# Fitting a minibinder to a poxvirus Bcl-2 homolog

The starting design is a 64-residue minibinder that lays its first and third helices against a largely helical target, the apoptosis regulator Bcl-2 homolog from Poxviridae. All structures and binding outcomes here are computed predictions, not laboratory measurements.

Target sequence: MDTKLFRETKDVLLSYIKYKHCSLIDCNKVTELNISNNLLNDQIINKINECKYSKNIYNSIIEIINNFSEWNVCIIILHITDILSLYYLHTKNNINDLITLISAALMEKNYNWMINNNGWDGFINFLK

Starting design: VTKEEAKKFFRILYKALQYFIPGDSKEFDRYVDSVFDDLDDDNVEEALSDLVKAFDDLIDEYDQ

Co-folded model of the target and the binder:
Amino acid sequence: MDTKLFRETKDVLLSYIKYKHCSLIDCNKVTELNISNNLLNDQIINKINECKYSKNIYNSIIEIINNFSEWNVCIIILHITDILSLYYLHTKNNINDLITLISAALMEKNYNWMINNNGWDGFINFLK
Amino acid sequence: VTKEEAKKFFRILYKALQYFIPGDSKEFDRYVDSVFDDLDDDNVEEALSDLVKAFDDLIDEYDQ
């Protein structure tokens, strides 16, 4: 099995956090991750809002992975990663552990879909 | 994090490992079972962090 997509996912999530919070561009792909409001249906918006107020981040990640698929799970994971990064900056927890956990969970659910749909480049094209 | 939530993440990490490292991942499976046998609500977050680091190390070792 090729671990390239897993490593790219970690890089994308970490770079996205840096871009959104620190205006740092570690990966050119991160500037193309523009999720327009028309891609945020009611189910997605409701899940993001639930996670925003959740006391249990681990349960939120599990629910996302179980209840969403295809590109929608990537949309929600990016939004939740942004929210969760602020949460972990206020705790002793290592953000890299969180990124690894989220990335592994996304791969377990979505690896075959993403490989067959051009990975993160396919997601960027979908967002256009 | 509860013990039940951590169990779900252990299984997610285990399935992801089988995806990326072909062949036998039984060493990681035994590690997960060992951690689970000693788990209580007081040490769950530390155990999960240790497991995540072990997973990351195995992936990095395999890629070399």
């Amino acid at each position: 099995m090729d671990t390239k997509l897993f490593r790219e996912t970690k890089d994308v999530l970490l770079s996205y956090i840096k871009y959104k919070h620190c205006s740092l561009i570690d990966c050119n792909k991160v500037t193309e991750l523009n999720i327009s409001n028309n891609l945020l249906n009611d189910q997605i918006i409701n899940k993001i809002n639930e996670c925003k107020y959740s006391k249990n981040i681990y349960n939120s990640i599990i629910e996302i992975i179980n209840n969403f698929s295809e590109w929608n799970v990537c949309i929600i994971i990016l939004h939740i990663t942004d929210i969760l990064s602020l949460y972990y900056l206020h705790t002793k927890n290592n953000i890299n552990d969180l990124i690894t956990l989220i990335s592994a969970a996304l791969m377990e659910k979505n690896y075959n879909w993403m490989i067959n749909n051009n990975g993160w480049d396919g997601f960027i094209n979908f967002l256009k | 994090v509860t013990k039940e939530e951590a169990k779900k993440f252990f299984r997610i990490l285990y399935k992801a490992l089988q995806y990326f490292i072909p062949g036998d991942s039984k060493e990681f499976d035994r590690y997960v079972d060992s951690v689970f046998d000693d788990l209580d609500d007081d040490n769950v977050e530390e155990a999960l962090s240790d497991l995540v680091k072990a997973f990351d190390d195995l992936i990095d070792e395999y890629d070399q």

Binder helix 1 runs from the target's Y58 and I62, past L101 and A104, to F6 and Y111. Helix 3 lies alongside, adding nonpolar contacts and polar links to the target's K10, D97 and T100. Each candidate edits the parent sequence, the best design so far, and is compared with it.

## 1. F9H

In helix 1, F9 nestles among the target's Y58, I61, I62 and L101. Can histidine stand in?

Prediction: The edit is predicted to impair binding, and no reliable pose emerges. A smaller, polar ring probably suits this greasy patch poorly.

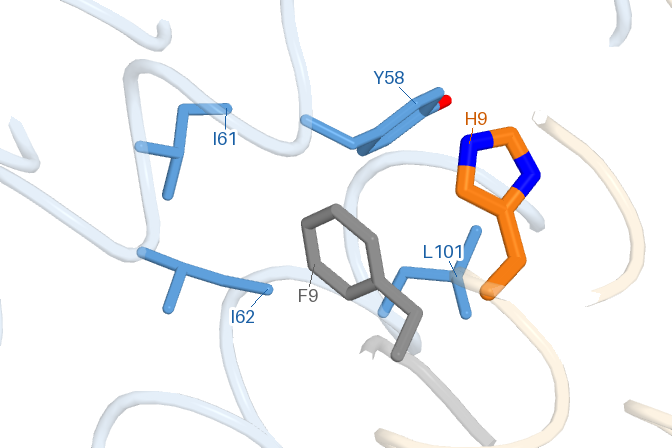
F9H beside target Y58, I61, I62 and L101, with the old side chain gray, the new one orange and target residues blue. Dashes in these pictures mark polar contacts in a single prediction; a bond that most other predictions lack is treated as absent in the text.

## 2. F55V

F55, in helix 3, rests against the target's F6 and A104. What does valine do here?

Prediction: Predicted affinity falls, and the binder's placement becomes uncertain. Valine is nonpolar but may be too short to fill the space the ring occupied.

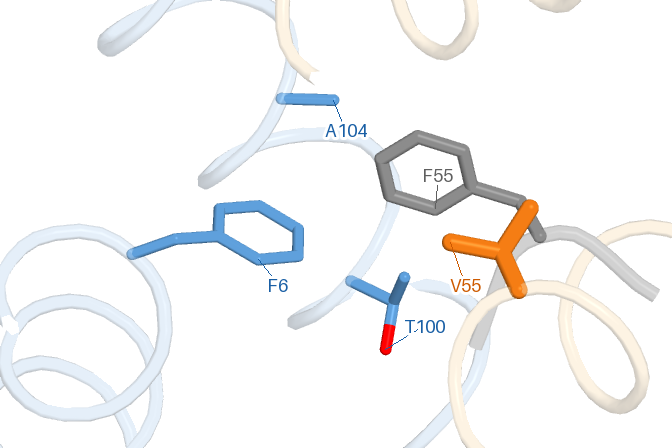
F55V with target F6, T100 and A104.

## 3. F20H

At the end of helix 1, F20 meets the target's T3, F6, M107 and Y111. How does histidine fare?

Prediction: This is a poorer predicted binder, with no dependable pose. Burying polar nitrogens among mostly nonpolar neighbors is a likely cost.

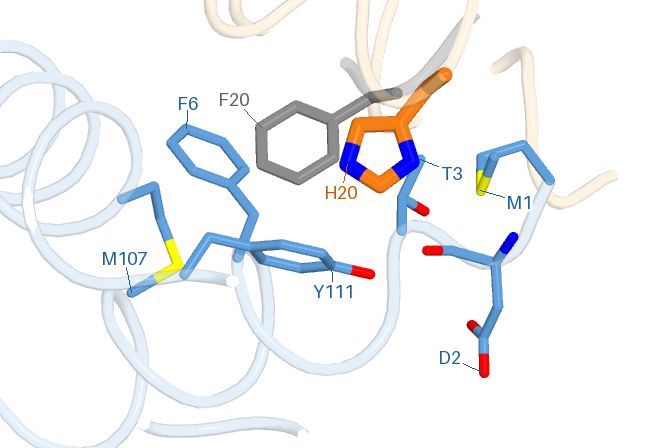
F20H with target T3, F6, M107 and Y111.

## 4. A16R/Y19F/I21L

A16 touches the target's A104, Y19 touches the target's M1, and loop residue I21 has no lasting partner. What if all three change?

Prediction: The candidate is predicted to bind more weakly and cannot be placed reliably. Arginine may crowd a space sized for alanine, though no edit is tested separately.

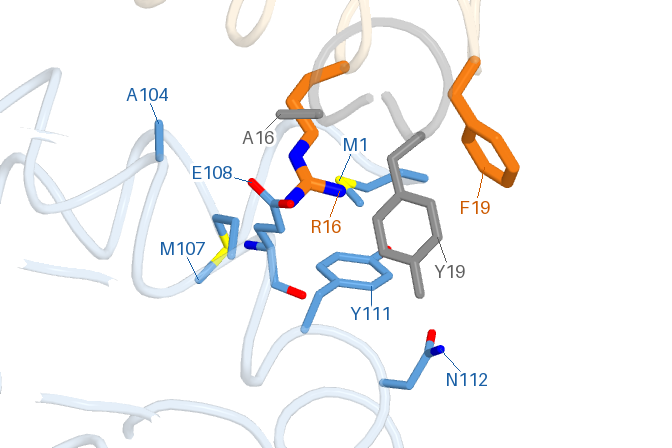
Y19F and A16R with target M1, A104, E108 and Y111.

## 5. K8F/F9L/D56V

K8 leans on the target's I62, F9 fills the neighboring patch, and D56 bonds with the target's K10 and T100. How do three nonpolar replacements behave?

Prediction: The set is predicted to be harmful, leaving the pose unresolved. Valine cannot make D56's salt bridge or hydrogen bond, and leucine lacks F9's broad ring; either could matter.

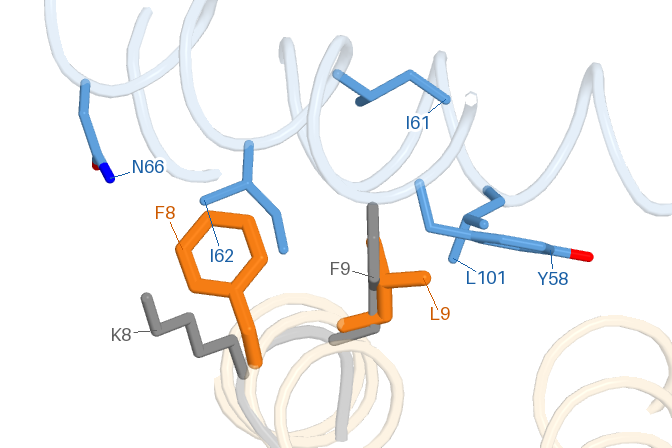
F9L and K8F, laid onto the earlier design's pose, with target Y58, I61, I62 and L101.

## 6. F20L

What happens when leucine replaces the F20 ring among the target's T3, F6, M107 and Y111?

Prediction: Predicted affinity rises sharply, and this becomes the parent sequence. L20 keeps F6, M107 and Y111 but leaves T3. Elsewhere, binder E5, Y19 and F55 gain contacts with the target's I62, N112 and T100, respectively. A less bulky side chain that remains nonpolar seems to let both helices settle closer.

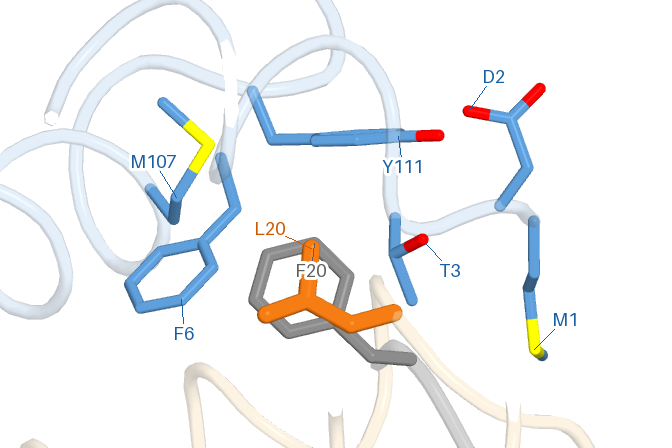
F20L with target T3, F6, M107 and Y111.

## 7. K15R/Y19R/L20V

K15 lies against the target's E108, Y19 against E108, Y111 and N112, and L20 against F6, M107 and Y111. What do two arginines and a valine bring?

Prediction: The candidate is a much poorer predicted binder. R15 forms a salt bridge with E108, and R19 hydrogen-bonds to its backbone but loses N112. V20 reaches only Y111, while binder E5 slips off the target's Y58 and I62. The new polar links, including others from helix 3, apparently cannot repay the lost packing.

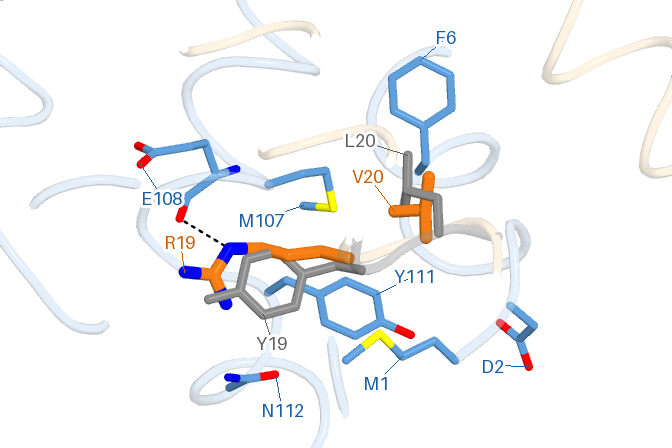
Y19R and L20V with target F6, M107, E108, Y111 and N112.

## 8. V52I

V52, in helix 3, sits against the target's D97, T100 and L101. What does one more carbon do?

Prediction: The edit is predicted to impair binding. I52 keeps the same partners, but binder L48 loses the target's L101 and E5 loses I62. The added bulk may nudge the binder outward in this parent sequence.

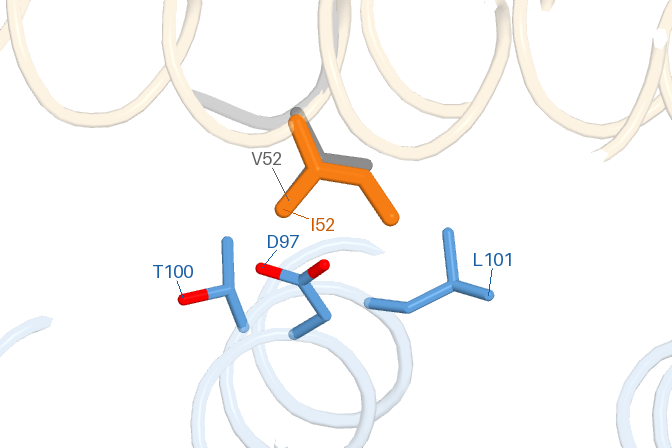
V52I with target D97, T100 and L101.

## 9. Q18F/L20K/I59K

Q18 grazes the target's M1, L20 sits among F6, M107 and Y111, and I59 covers the target's T3 and F6. What follows from a ring and two lysines?

Prediction: Predicted affinity falls steeply, and no trustworthy pose remains. Both lysines bring charge to the nonpolar surface around F6, a plausible cause, although the edits cannot be separated.

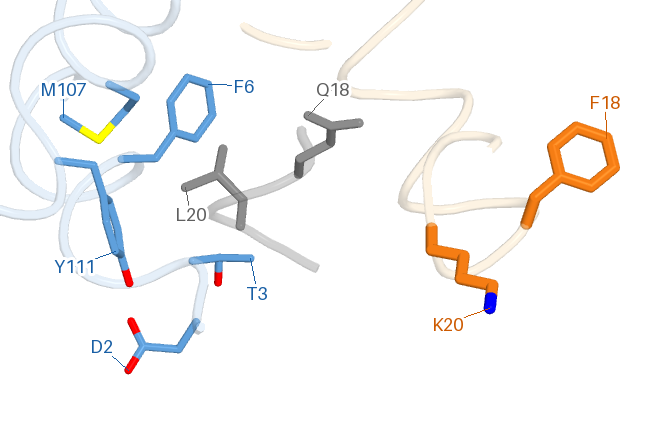
L20K and Q18F, laid onto the earlier design's pose, with target T3, F6, M107 and Y111.

## 10. E5L/L20Q/P22I

E5 hydrogen-bonds to the target's N56 and touches Y58 and I62. L20 contacts F6, M107 and Y111, and loop residue P22 brushes the target's M1. How does this trio of edits fare?

Prediction: The candidate is predicted to bind far more weakly, with its placement unclear. Glutamine makes position 20 polar and leucine removes E5's hydrogen-bonding group; both may contribute.

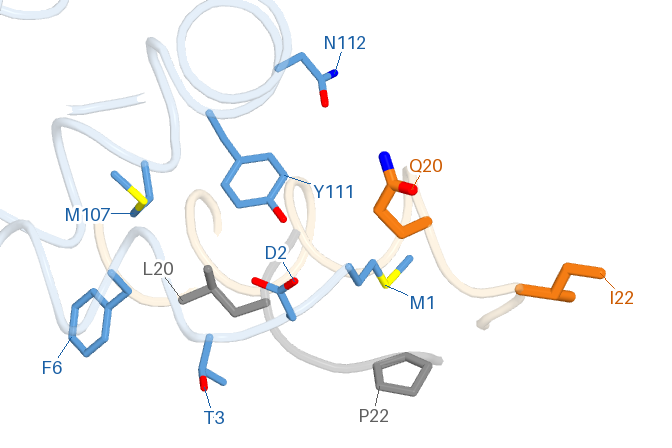
L20Q and P22I, laid onto the earlier design's pose, with target M1, F6, M107 and Y111.

## 11. K15R

K15 lies against the target's E108. What does arginine do on its own?

Prediction: The edit is predicted to be harmless, with no clear gain, so the parent sequence stays. R15 keeps the contact and adds a salt bridge, perhaps worth little where water competes for both charges.

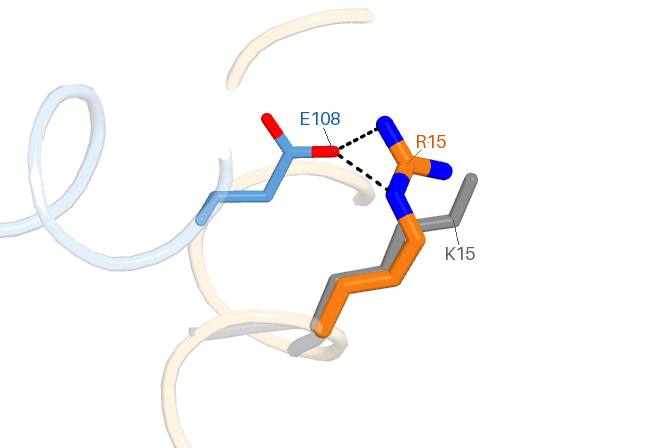
K15R with target E108.

## 12. V1M

The binder's first residue, V1, touches the target's Y58. How does a longer side chain do?

Prediction: Methionine is predicted to be very harmful. It still reaches Y58, but binder E5 loses Y58 and I62. This end of the helix may shift, though the contacts hardly explain so large a drop.

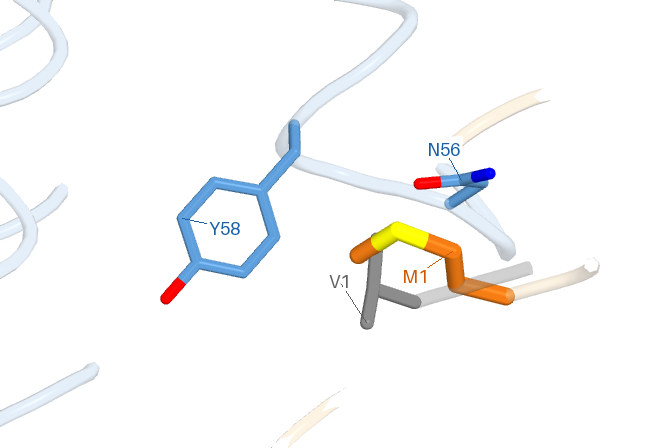
V1M with target N56 and Y58.

## 13. L13V

In the current parent sequence, L13 only skims the target's A104. What if it becomes valine?

Prediction: The edit is predicted to impair binding severely, and no credible pose is found. So light a contact does not explain this. Leucine may support the binder's own fold, and valine is less suited to helices.

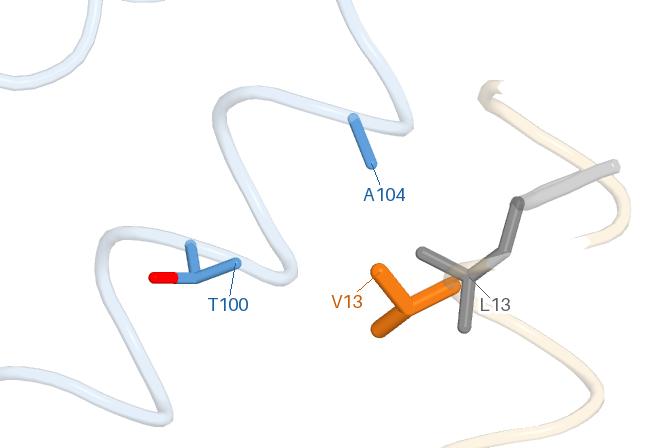
L13V with target T100 and A104.

## 14. K15R/D29K/D56E

K15 touches the target's E108, while D29, in helix 2, has no regular target contact. D56 forms a salt bridge with the target's K10 and a hydrogen bond with T100. What do these edits do together?

Prediction: The combination is predicted to improve binding and becomes the parent sequence. R15 stays on E108, and K29 makes no lasting contact. E56 keeps both bonds, although it approaches the target's like-charged D97, and binder K53 loses its salt bridge to that residue. Glutamate's reach or the altered surface charge might help, but the contacts single out no cause.

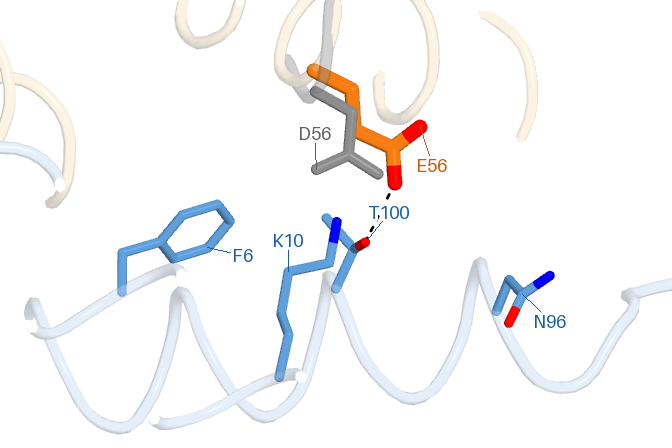
D56E with target F6, K10, N96 and T100.

## 15. F9H/E45F/V52I

F9 occupies the target's Y58, I61, I62 and L101 patch, E45 has no consistent partner, and V52 meets D97, T100 and L101. What results from editing all three?

Prediction: This is a far poorer predicted binder, without a settled pose. F9H and V52I were each unfavorable alone in earlier parent sequences, making them likely contributors.

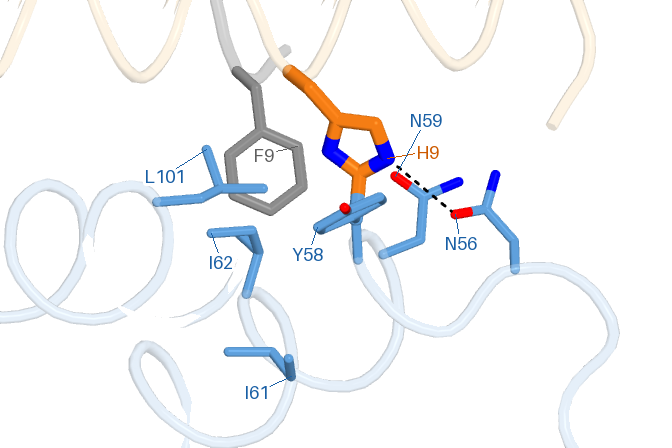
F9H with target Y58, I61, I62 and L101.

## 16. V1M/Y19I/V52I

V1 touches the target's Y58, and V52 meets D97, T100 and L101. Y19 contacts E108, Y111 and N112 and shares a backbone hydrogen bond with the target's D2. How does this set behave?

Prediction: Predicted affinity is about unchanged, and the parent sequence stays. Positions 1 and 52 keep their partners, I19 retains only E108 and Y111, and binder R15 gains a salt bridge to E108. The contacts leave unclear why V1M and V52I, each costly earlier, are tolerated in this combination.

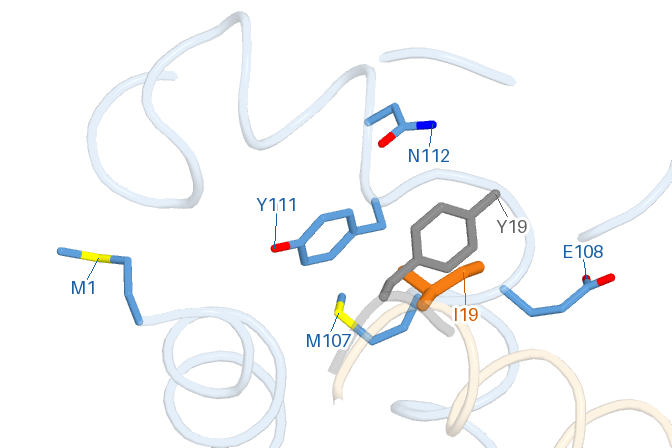
Y19I with target M107, E108, Y111 and N112.

## 17. V1M/F9H/K53G

V1 and F9 both touch the target's Y58, with F9 also reaching I61, I62 and L101. K53 now has no stable partner. What do methionine, histidine and glycine yield?

Prediction: The edits are predicted to be highly harmful, and the pose is uncertain. Histidine again puts polarity into a nonpolar patch, and glycine may loosen helix 3.

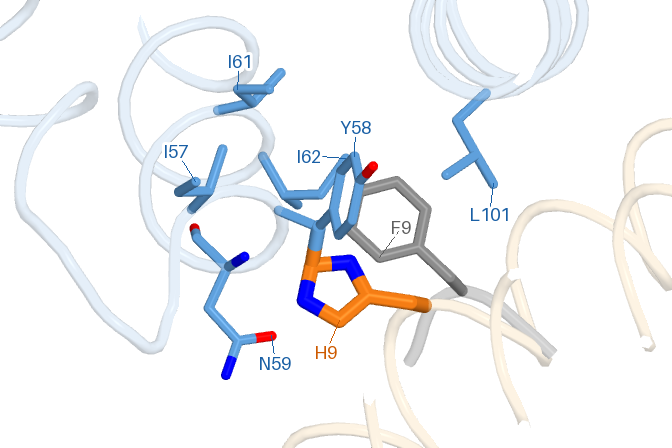
F9H with target Y58, I61, I62 and L101.

## What the target wants

The best design is candidate 14, carrying K15R/F20L/D29K/D56E. It is predicted to bind far more tightly than the starting design, with a confidently modelled interface.

Final design: VTKEEAKKFFRILYRALQYLIPGDSKEFKRYVDSVFDDLDDDNVEEALSDLVKAFEDLIDEYDQ

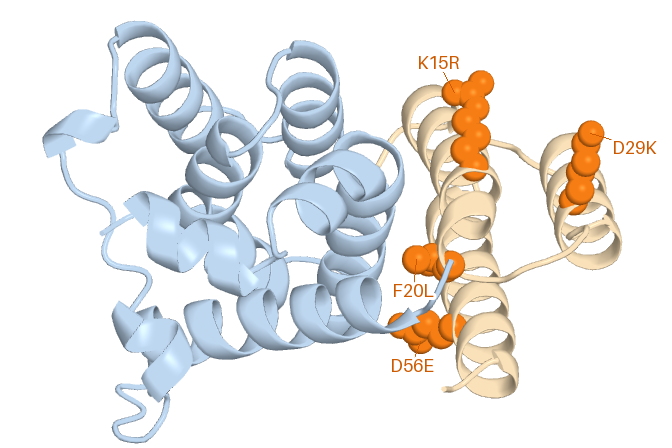
The whole final complex, with the target pale blue, the binder pale orange and side chains that differ from the start as orange spheres.

The predictions favor nonpolar side chains matched in size to their sites: phenylalanine at binder position 9 for the target's Y58, I61, I62 and L101, phenylalanine at 55 for F6 and A104, and leucine at 20 for F6, M107 and Y111. They also favor keeping binder L13 and, less firmly, V1, A16 and V52. Around this core, the best model uses an acidic residue at 56 for the target's K10 and T100, and a basic one at 15 beside E108.

The predictions argue against polar or charged residues at 9 and 20, shrinking 13 or 55 to valine, and trading close packing for extra salt bridges.